# Mutating a nanobody against the RusA endodeoxyribonuclease

The target is the crossover junction endodeoxyribonuclease RusA from Xanthomonadaceae.

Target sequence: MTKLTLPWPPSVNRYWRSFNGRVLIAAAGRRYRTDVELVMRLAGLRGVGALPVEVAIEAWLPDLRRRDIDNVLKAPLDALTHAGMWEDDSQVMALSIRKAGMDRARPRLELTIRGEGDAD

Starting nanobody, numbered sequentially along the chain: EVQLVESGGGLVQPGGSLTLSCAASGFTLRDRITAWYRQAPGKKRELVAGIVGGDFTSYMDSVKGRFTISRDNAKNSVYLQMNSLRAEDTAVYYCATSKDGDPPVLGGERGNLWGQGTLVTVSS

Structure prediction before any mutation:
């Protein structure tokens, strides 16, 4: 079982942009990817390889604005894939996210990553 | 010229505290990923703490709750407050940054700027 705290992600419309009918990562997305890479290295995590995993996310929101909770998921999954937490996001066999509260001073995502079949 | 200068190292008893400073000259730290590394004798240099976008801080597990990284943009400096020091924290501490928002990782070539290091010795 692995626990990891990530910075609050940029909004989906700031993470990606469209160019000539293609979807490309924008500057805010590239920065979030590099932030997550450093955080993963600080945690001493080398990734789970091809291991099937279950991911639970507790979101500590920066404010009270309405958000589609699935839009909060996209950036951290992209950034973790890019940083090598797993080989492919199809390894995520179960995914849950809940709004845990608001923390204006330190908005963040708290992740628990478990190997499939882990007891805890 | 551009440089990072660490200071604040010294000899301290177990359980003691030190504050390390990393002052930048010739460039601005404001929007850079900045990290503290340490190297104990005979060991590889290891990543200890980092400060990323939005002043989000992250730490290696063995120092969480004891160390705090912070940035003072007015003083163009990054700090590492070290509390509850242990013998295994004995090392030369380095601050590092890189150009263009890249993480300052080991094996980084010209994009990484390192300070000269400051020695922390934790001994009874």
């Amino acid at each position: 079982m692995t626990k990891l705290t990530l910075p609050w992600p940029p909004s989906v419309n700031r993470y990606w942009r469209s160019f000539n009918g293609r979807v490309l990562i924008a500057a805010a997305g590239r920065r979030y990817r590099t932030d997550v890479e450093l955080v993963m290295r600080l945690a001493g995590l080398r990734g789970v390889g091809a291991l099937p995993v279950e991911v639970a996310i507790e979101a500590w929101l920066p404010d009270l604005r309405r958000r589609d909770i699935d839009n909060v998921l996209k950036a951290p999954l992209d950034a973790l894939t890019h940083a090598g937490m797993w080989e492919d996001d199809s390894q995520v066999m179960a995914l849950s996210i809940r709004k845990a509260g608001m923390d204006r001073a330190r908005p963040r995502l708290e992740l628990t990553i478990r190997g499939e079949g882990d007891a805890d | 010229e551009v440089q990072l200068v660490e200071s604040g190292g010294g000899l301290v008893q177990p359980g003691g505290s030190l504050t390390l400073s990393c002052a930048a000259s010739g460039f601005t730290l404001r929007d850079r990923i900045t990290a503290w590394y340490r190297q104990a004798p005979g060991k590889k240099r290891e990543l200890v703490a980092g400060i990323v976008g939005g002043d989000f801080t992250s730490y290696m597990d063995s120092v969480k709750g004891r160390f705090t990284i912070s940035r003072d943009n007015a003083k163009n400096s990054v700090y590492l407050q070290m509390n509850s020091l242990r013998a295994e924290d004995t090392a030369v501490y380095y601050c590092a940054t890189s150009k263009d928002g890249d993480p300052p990782v080991l094996g980084g070539e010209r994009g990484n700027l390192w300070g000269q290091g400051t020695l922390v010795t934790v001994s009874s």

All structures and changes in binding described here come from computation, with no experimental measurement behind them.

## CDR2 and its surroundings

Round 1 makes the mutation S58A in the nanobody's CDR2, where the serine rests against target V39. Predicted affinity increases sharply, and this design becomes the reference, the one on which further mutations are made and judged. The alanine only grazes target V39 and L42, so extra packing hardly explains the gain. More likely, a hydroxyl is costly to shield from water beside these aliphatic side chains, and alanine avoids that cost while staying small.

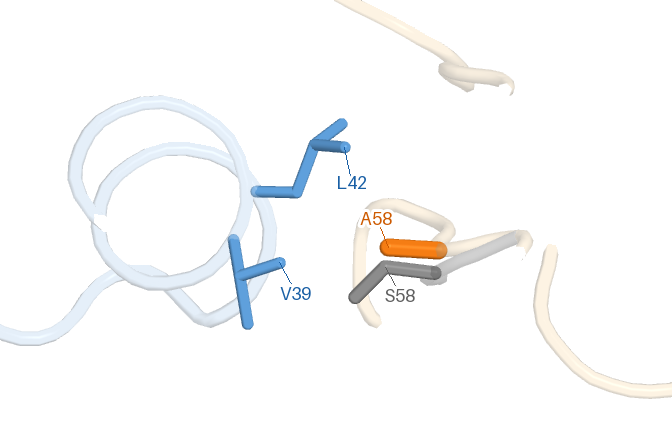
S58A is shown with the old side chain in gray, the new one in orange, and target V39 and L42 in blue. Throughout, dashed lines are the polar contacts of just the one model drawn; the text follows the consensus of the predictions, so the two can differ.

Round 2 combines D31S in CDR1 with T57L and A58V in CDR2. In the reference, D31 and T57 make backbone hydrogen bonds to target R31 and R106, respectively, and A58 lies lightly against target V39 and L42. Predicted affinity is much lower, and all three mutations are dropped. The variant cannot be placed reliably on the target, so there are no new contacts to read. A branched valine might crowd position 58, but its effect cannot be separated from those of the other two mutations.

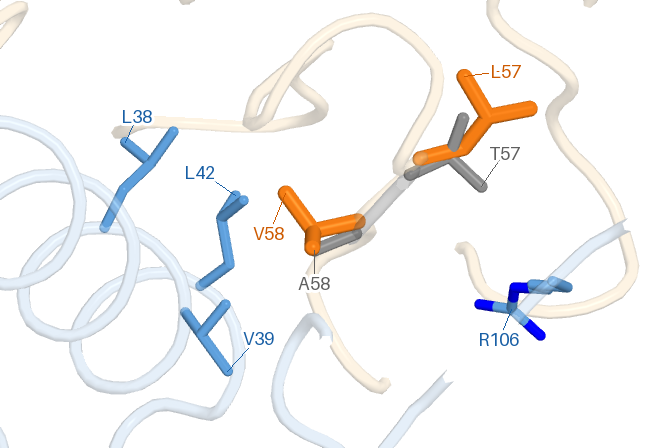
A58V and T57L are shown with target L38, V39, L42 and R106.

Round 3 tries F56Y, at a phenylalanine that lies against target strand residues T5, L6 and P7 and loop residue R106. Predicted affinity decreases steeply, so F56 stays. No dependable binding geometry emerges for the variant. Since tyrosine adds only a hydroxyl at the tip of the ring, the likely reading is that this site lacks either the room or a suitable hydrogen-bond partner for it.

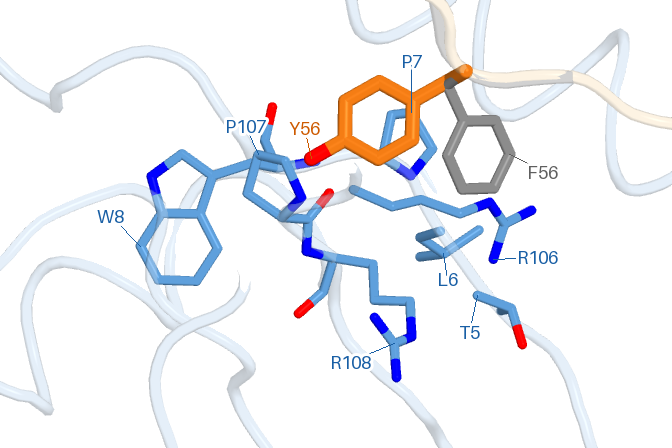
F56Y is overlaid on the reference pose, with target T5, L6, P7, W8, R106, P107 and R108.

Next door, round 4 makes T57Q, where the threonine has a backbone hydrogen bond with target R106. Predicted affinity is essentially unchanged, and the reference stands. Glutamine keeps the same bond, as seems reasonable for a main-chain interaction that depends little on the side chain.

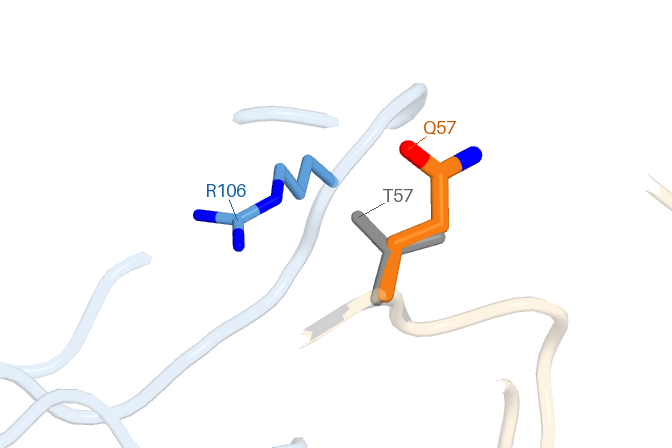
T57Q is shown beside target R106.

In round 5, A58L replaces the methyl group that grazes target V39 and L42. Predicted affinity is lower, and alanine is retained. Leucine does pack against target L42, but the nanobody shifts. Its I33 moves from target T34 to L38, and its V52 picks up target L38 and V39. Meanwhile, nanobody L47 loses target L38, and nanobody D31 loses its backbone hydrogen bond to target R31. The larger side chain appears to fit only by displacing the rest of the interface.

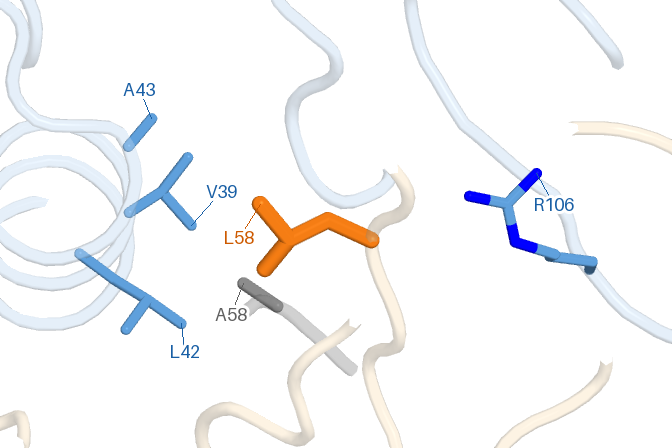
A58L is shown with target V39, L42, A43 and R106.

Round 6 puts A58F at the same spot, where alanine just reaches target V39 and L42. There is a large decrease in predicted affinity, and the reference again keeps A58. The model finds no convincing pose for this variant. Taken together, the single mutations suggest a tight, nonpolar space: serine is probably too polar, leucine too large and phenylalanine harder still to accommodate.

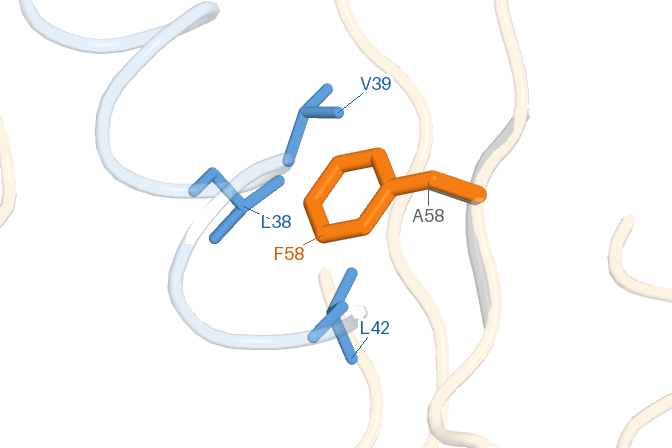
A58F is overlaid on the reference pose, with target L38, V39 and L42.

Round 7 introduces V52T, at a valine that contacts target P7 and D35. Predicted affinity increases, and T52 joins A58 in the new reference. Threonine still packs against target D35 but no longer against P7, and nanobody P103 loosens its contact with target T34. The contacts alone therefore do not explain the gain. Threonine has nearly the shape of valine, and its hydroxyl may be a better neighbor for a carboxylate, although no hydrogen bond is seen.

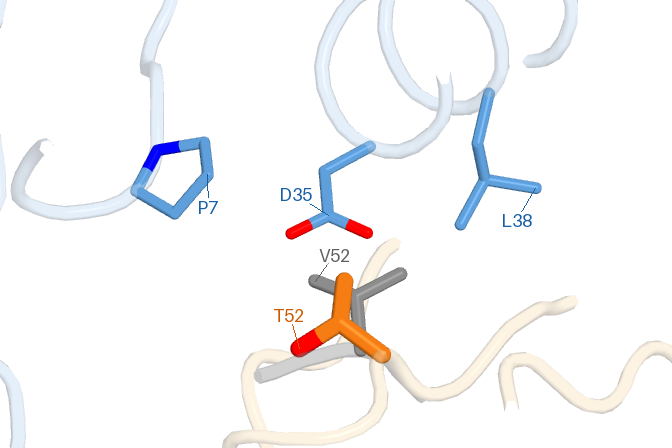
V52T is shown with target P7, D35 and L38.

Round 8 makes G54T, at a CDR2 glycine with no persistent target contact. Predicted affinity stays about level, and the glycine is kept. Threonine finds no partner either, which suggests that this position has spare room but little to interact with.

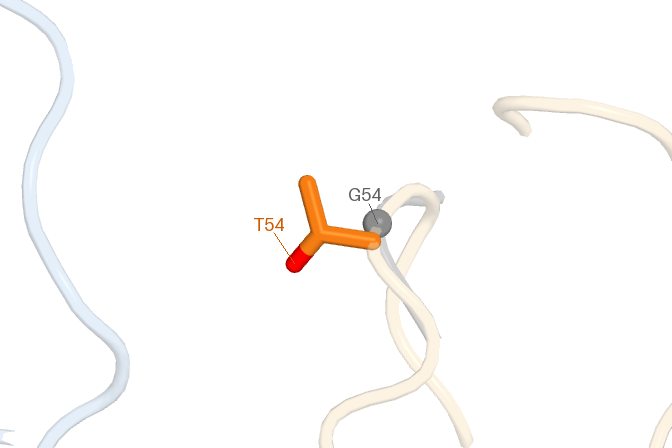
G54T is shown with no target residue close enough to draw.

## The CDR3 loop

Round 9 removes a negative charge with D100N, at a residue that makes no lasting contact with the target. Predicted affinity is much the same, so the mutation is not carried forward. The asparagine also stays clear of the target. Nanobody P103 regains its packing against target T34, apparently without much consequence.

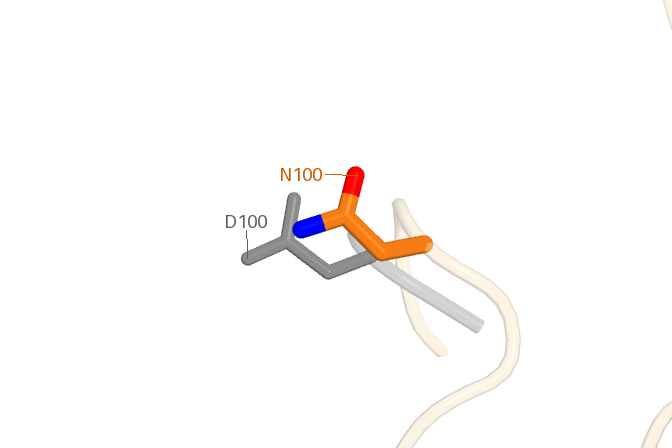
D100N is shown with no target residue in drawing range.

Round 10 adds a negative charge through N112D, at another residue without a regular partner on the target. Here predicted affinity decreases, and N112 remains. The aspartate makes no stable contact either, so the interface offers no direct explanation. An effect on the conformation or electrostatics of CDR3 is possible, but that is conjecture.

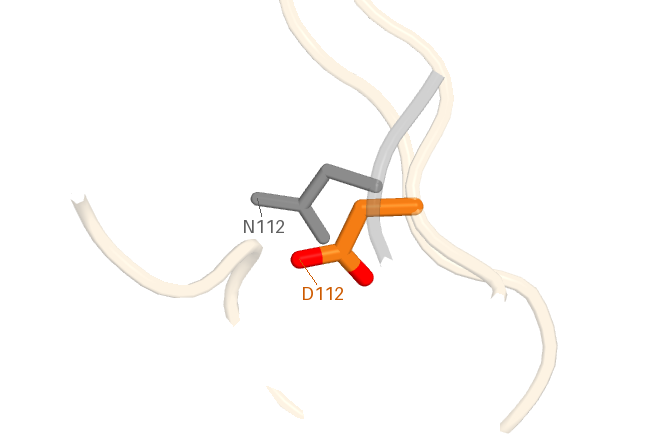
N112D is shown with the earlier nanobody overlaid on the new pose and no target residue near enough to draw.

In round 11, G108S gives a side chain to a glycine that does not consistently touch the target. No appreciable change in predicted affinity follows, and the reference is retained. Serine likewise stays out of the interface, and the loop seems not to need glycine's flexibility here.

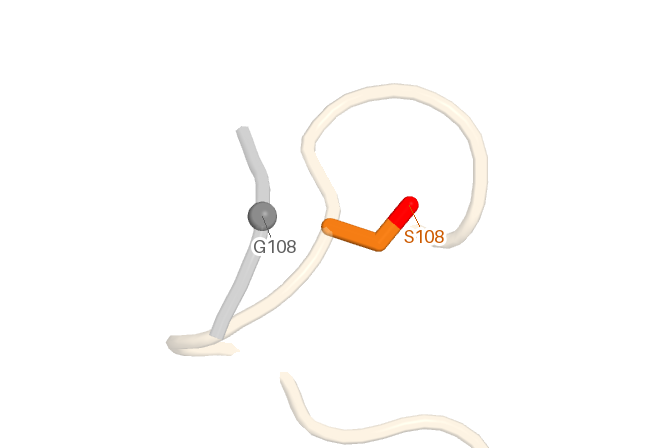
G108S is shown without target residues, as none lies close enough.

## CDR2 across the strand and helical face

Round 12 brings together G50F, F56E and Y59L. Nanobody G50 brushes target L38 and L42, nanobody Y59 brushes L42, and the F56 ring sits against target T5, L6, P7, V39 and R106. Predicted affinity is far lower, and the set is discarded. The variant has no trustworthy pose. Replacing an aromatic ring with a carboxylate on a largely nonpolar patch could be costly, as could forcing a ring into the space of a glycine, but no single mutation can be assigned the loss.

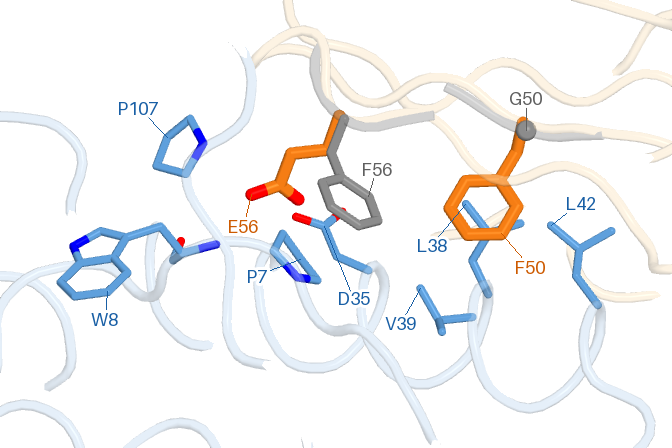
F56E and G50F are overlaid on the reference pose, with target P7, W8, D35, L38, V39, L42 and P107.

## CDR3 and the target's helical face

Round 13 combines P103G, P104S and G107E. Beforehand, P103 makes only glancing contact with target T34, P104 has no regular partner, and G107 just reaches target R41. Predicted affinity is higher, and all three mutations enter the reference.

The new S104 forms a hydrogen bond to target E37, while G103 still skims target T34 and E107 holds no steady contact. Nanobody D102 now packs against target R30 and R31, although nanobody L106 gives up a backbone hydrogen bond to target R41. Removing two consecutive prolines may let the loop settle against this charged surface, with serine supplying a hydrogen-bond donor that proline lacks. The gain belongs to the set, since none of the three is tested alone.

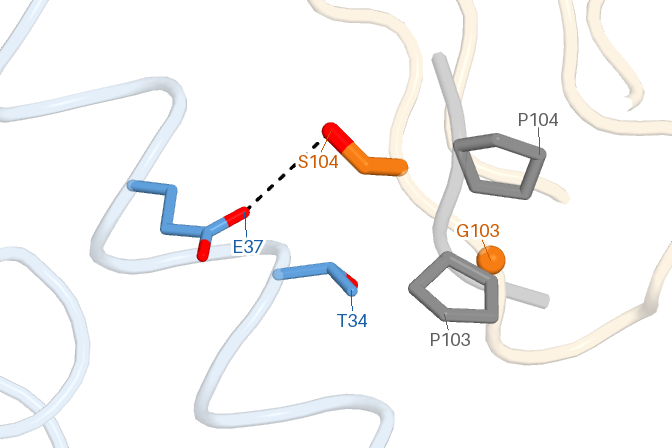
P104S and P103G are shown with target T34 and E37.

Round 14 tries D102E, lengthening an aspartate that packs against target R30 and R31 and forms a salt bridge with R30. Predicted affinity hardly moves, and D102 is kept. Glutamate preserves the salt bridge but loses the packing, which suggests that either acid can serve and that the packing contributes little.

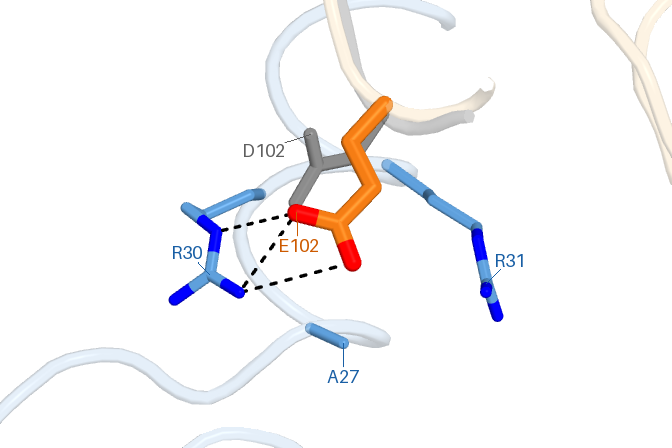
D102E is shown with target A27, R30 and R31.

Round 15 makes G103S, at the glycine that skims target T34. The variant has about the same predicted affinity and is not adopted. Serine touches T34 just as lightly, while nanobody D102 trades its packing against target R30 and R31 for a salt bridge with R31. The loop seems to have more than one comparable way of meeting these arginines.

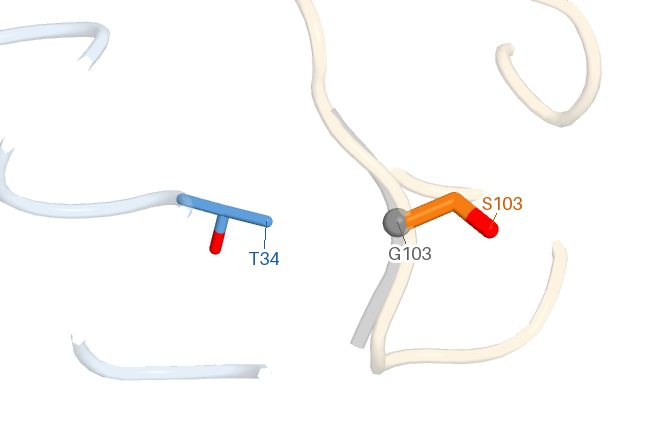
G103S is shown beside target T34.

## The edge of CDR2

Round 16 introduces Y59V, where the tyrosine has marginal contact with target L42. Predicted affinity is effectively unchanged, and Y59 stays. Valine makes a similarly faint contact, so the aromatic ring probably contributes little at this position.

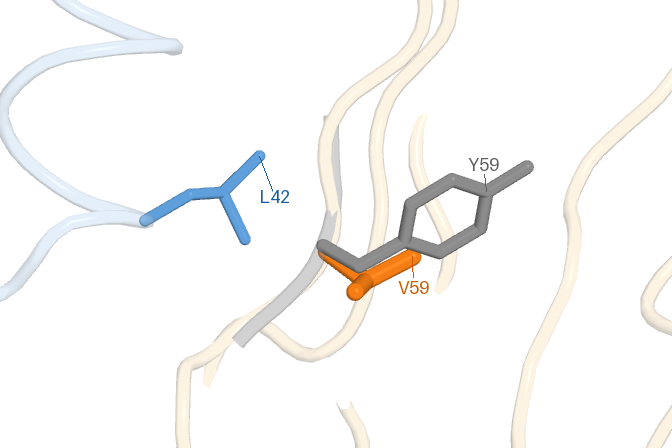
Y59V is shown beside target L42.

## The interface as a whole

The best design is the reference from round 13, which carries V52T, S58A, P103G, P104S and G107E. Its predicted affinity is much higher than that of the starting nanobody, and its interface is modelled with confidence.

Final sequence: EVQLVESGGGLVQPGGSLTLSCAASGFTLRDRITAWYRQAPGKKRELVAGITGGDFTAYMDSVKGRFTISRDNAKNSVYLQMNSLRAEDTAVYYCATSKDGDGSVLEGERGNLWGQGTLVTVSS

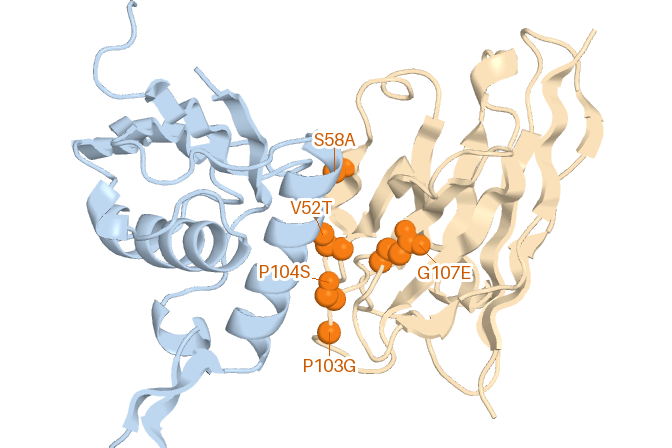
The whole final complex is shown with the target in pale blue, the nanobody in pale orange, and side chains that differ from the start as orange spheres.

The predictions favor a closely fitted nonpolar center. On the nanobody, that means phenylalanine at 56, covering target T5, L6, P7, V39 and R106, and a small alanine at 58, facing target V39 and L42. Threonine is preferred to valine at 52, beside target D35, while position 57 keeps its backbone hydrogen bond to target R106 with either threonine or glutamine. Nanobody I33 covers target T34 and L38, and framework L47 covers target L38, R41 and L42, though neither position is varied.

Along the charged helical surface, the favored CDR3 has an acid at 102 for target R30, glycine or serine at 103, and serine at 104 for target E37, with nanobody L106 lying against target E37 and R41. The predictions argue against a hydroxyl or a bulky side chain at nanobody position 58, against even the modest step to tyrosine at 56 and, for reasons the contacts do not reveal, against aspartate at 112.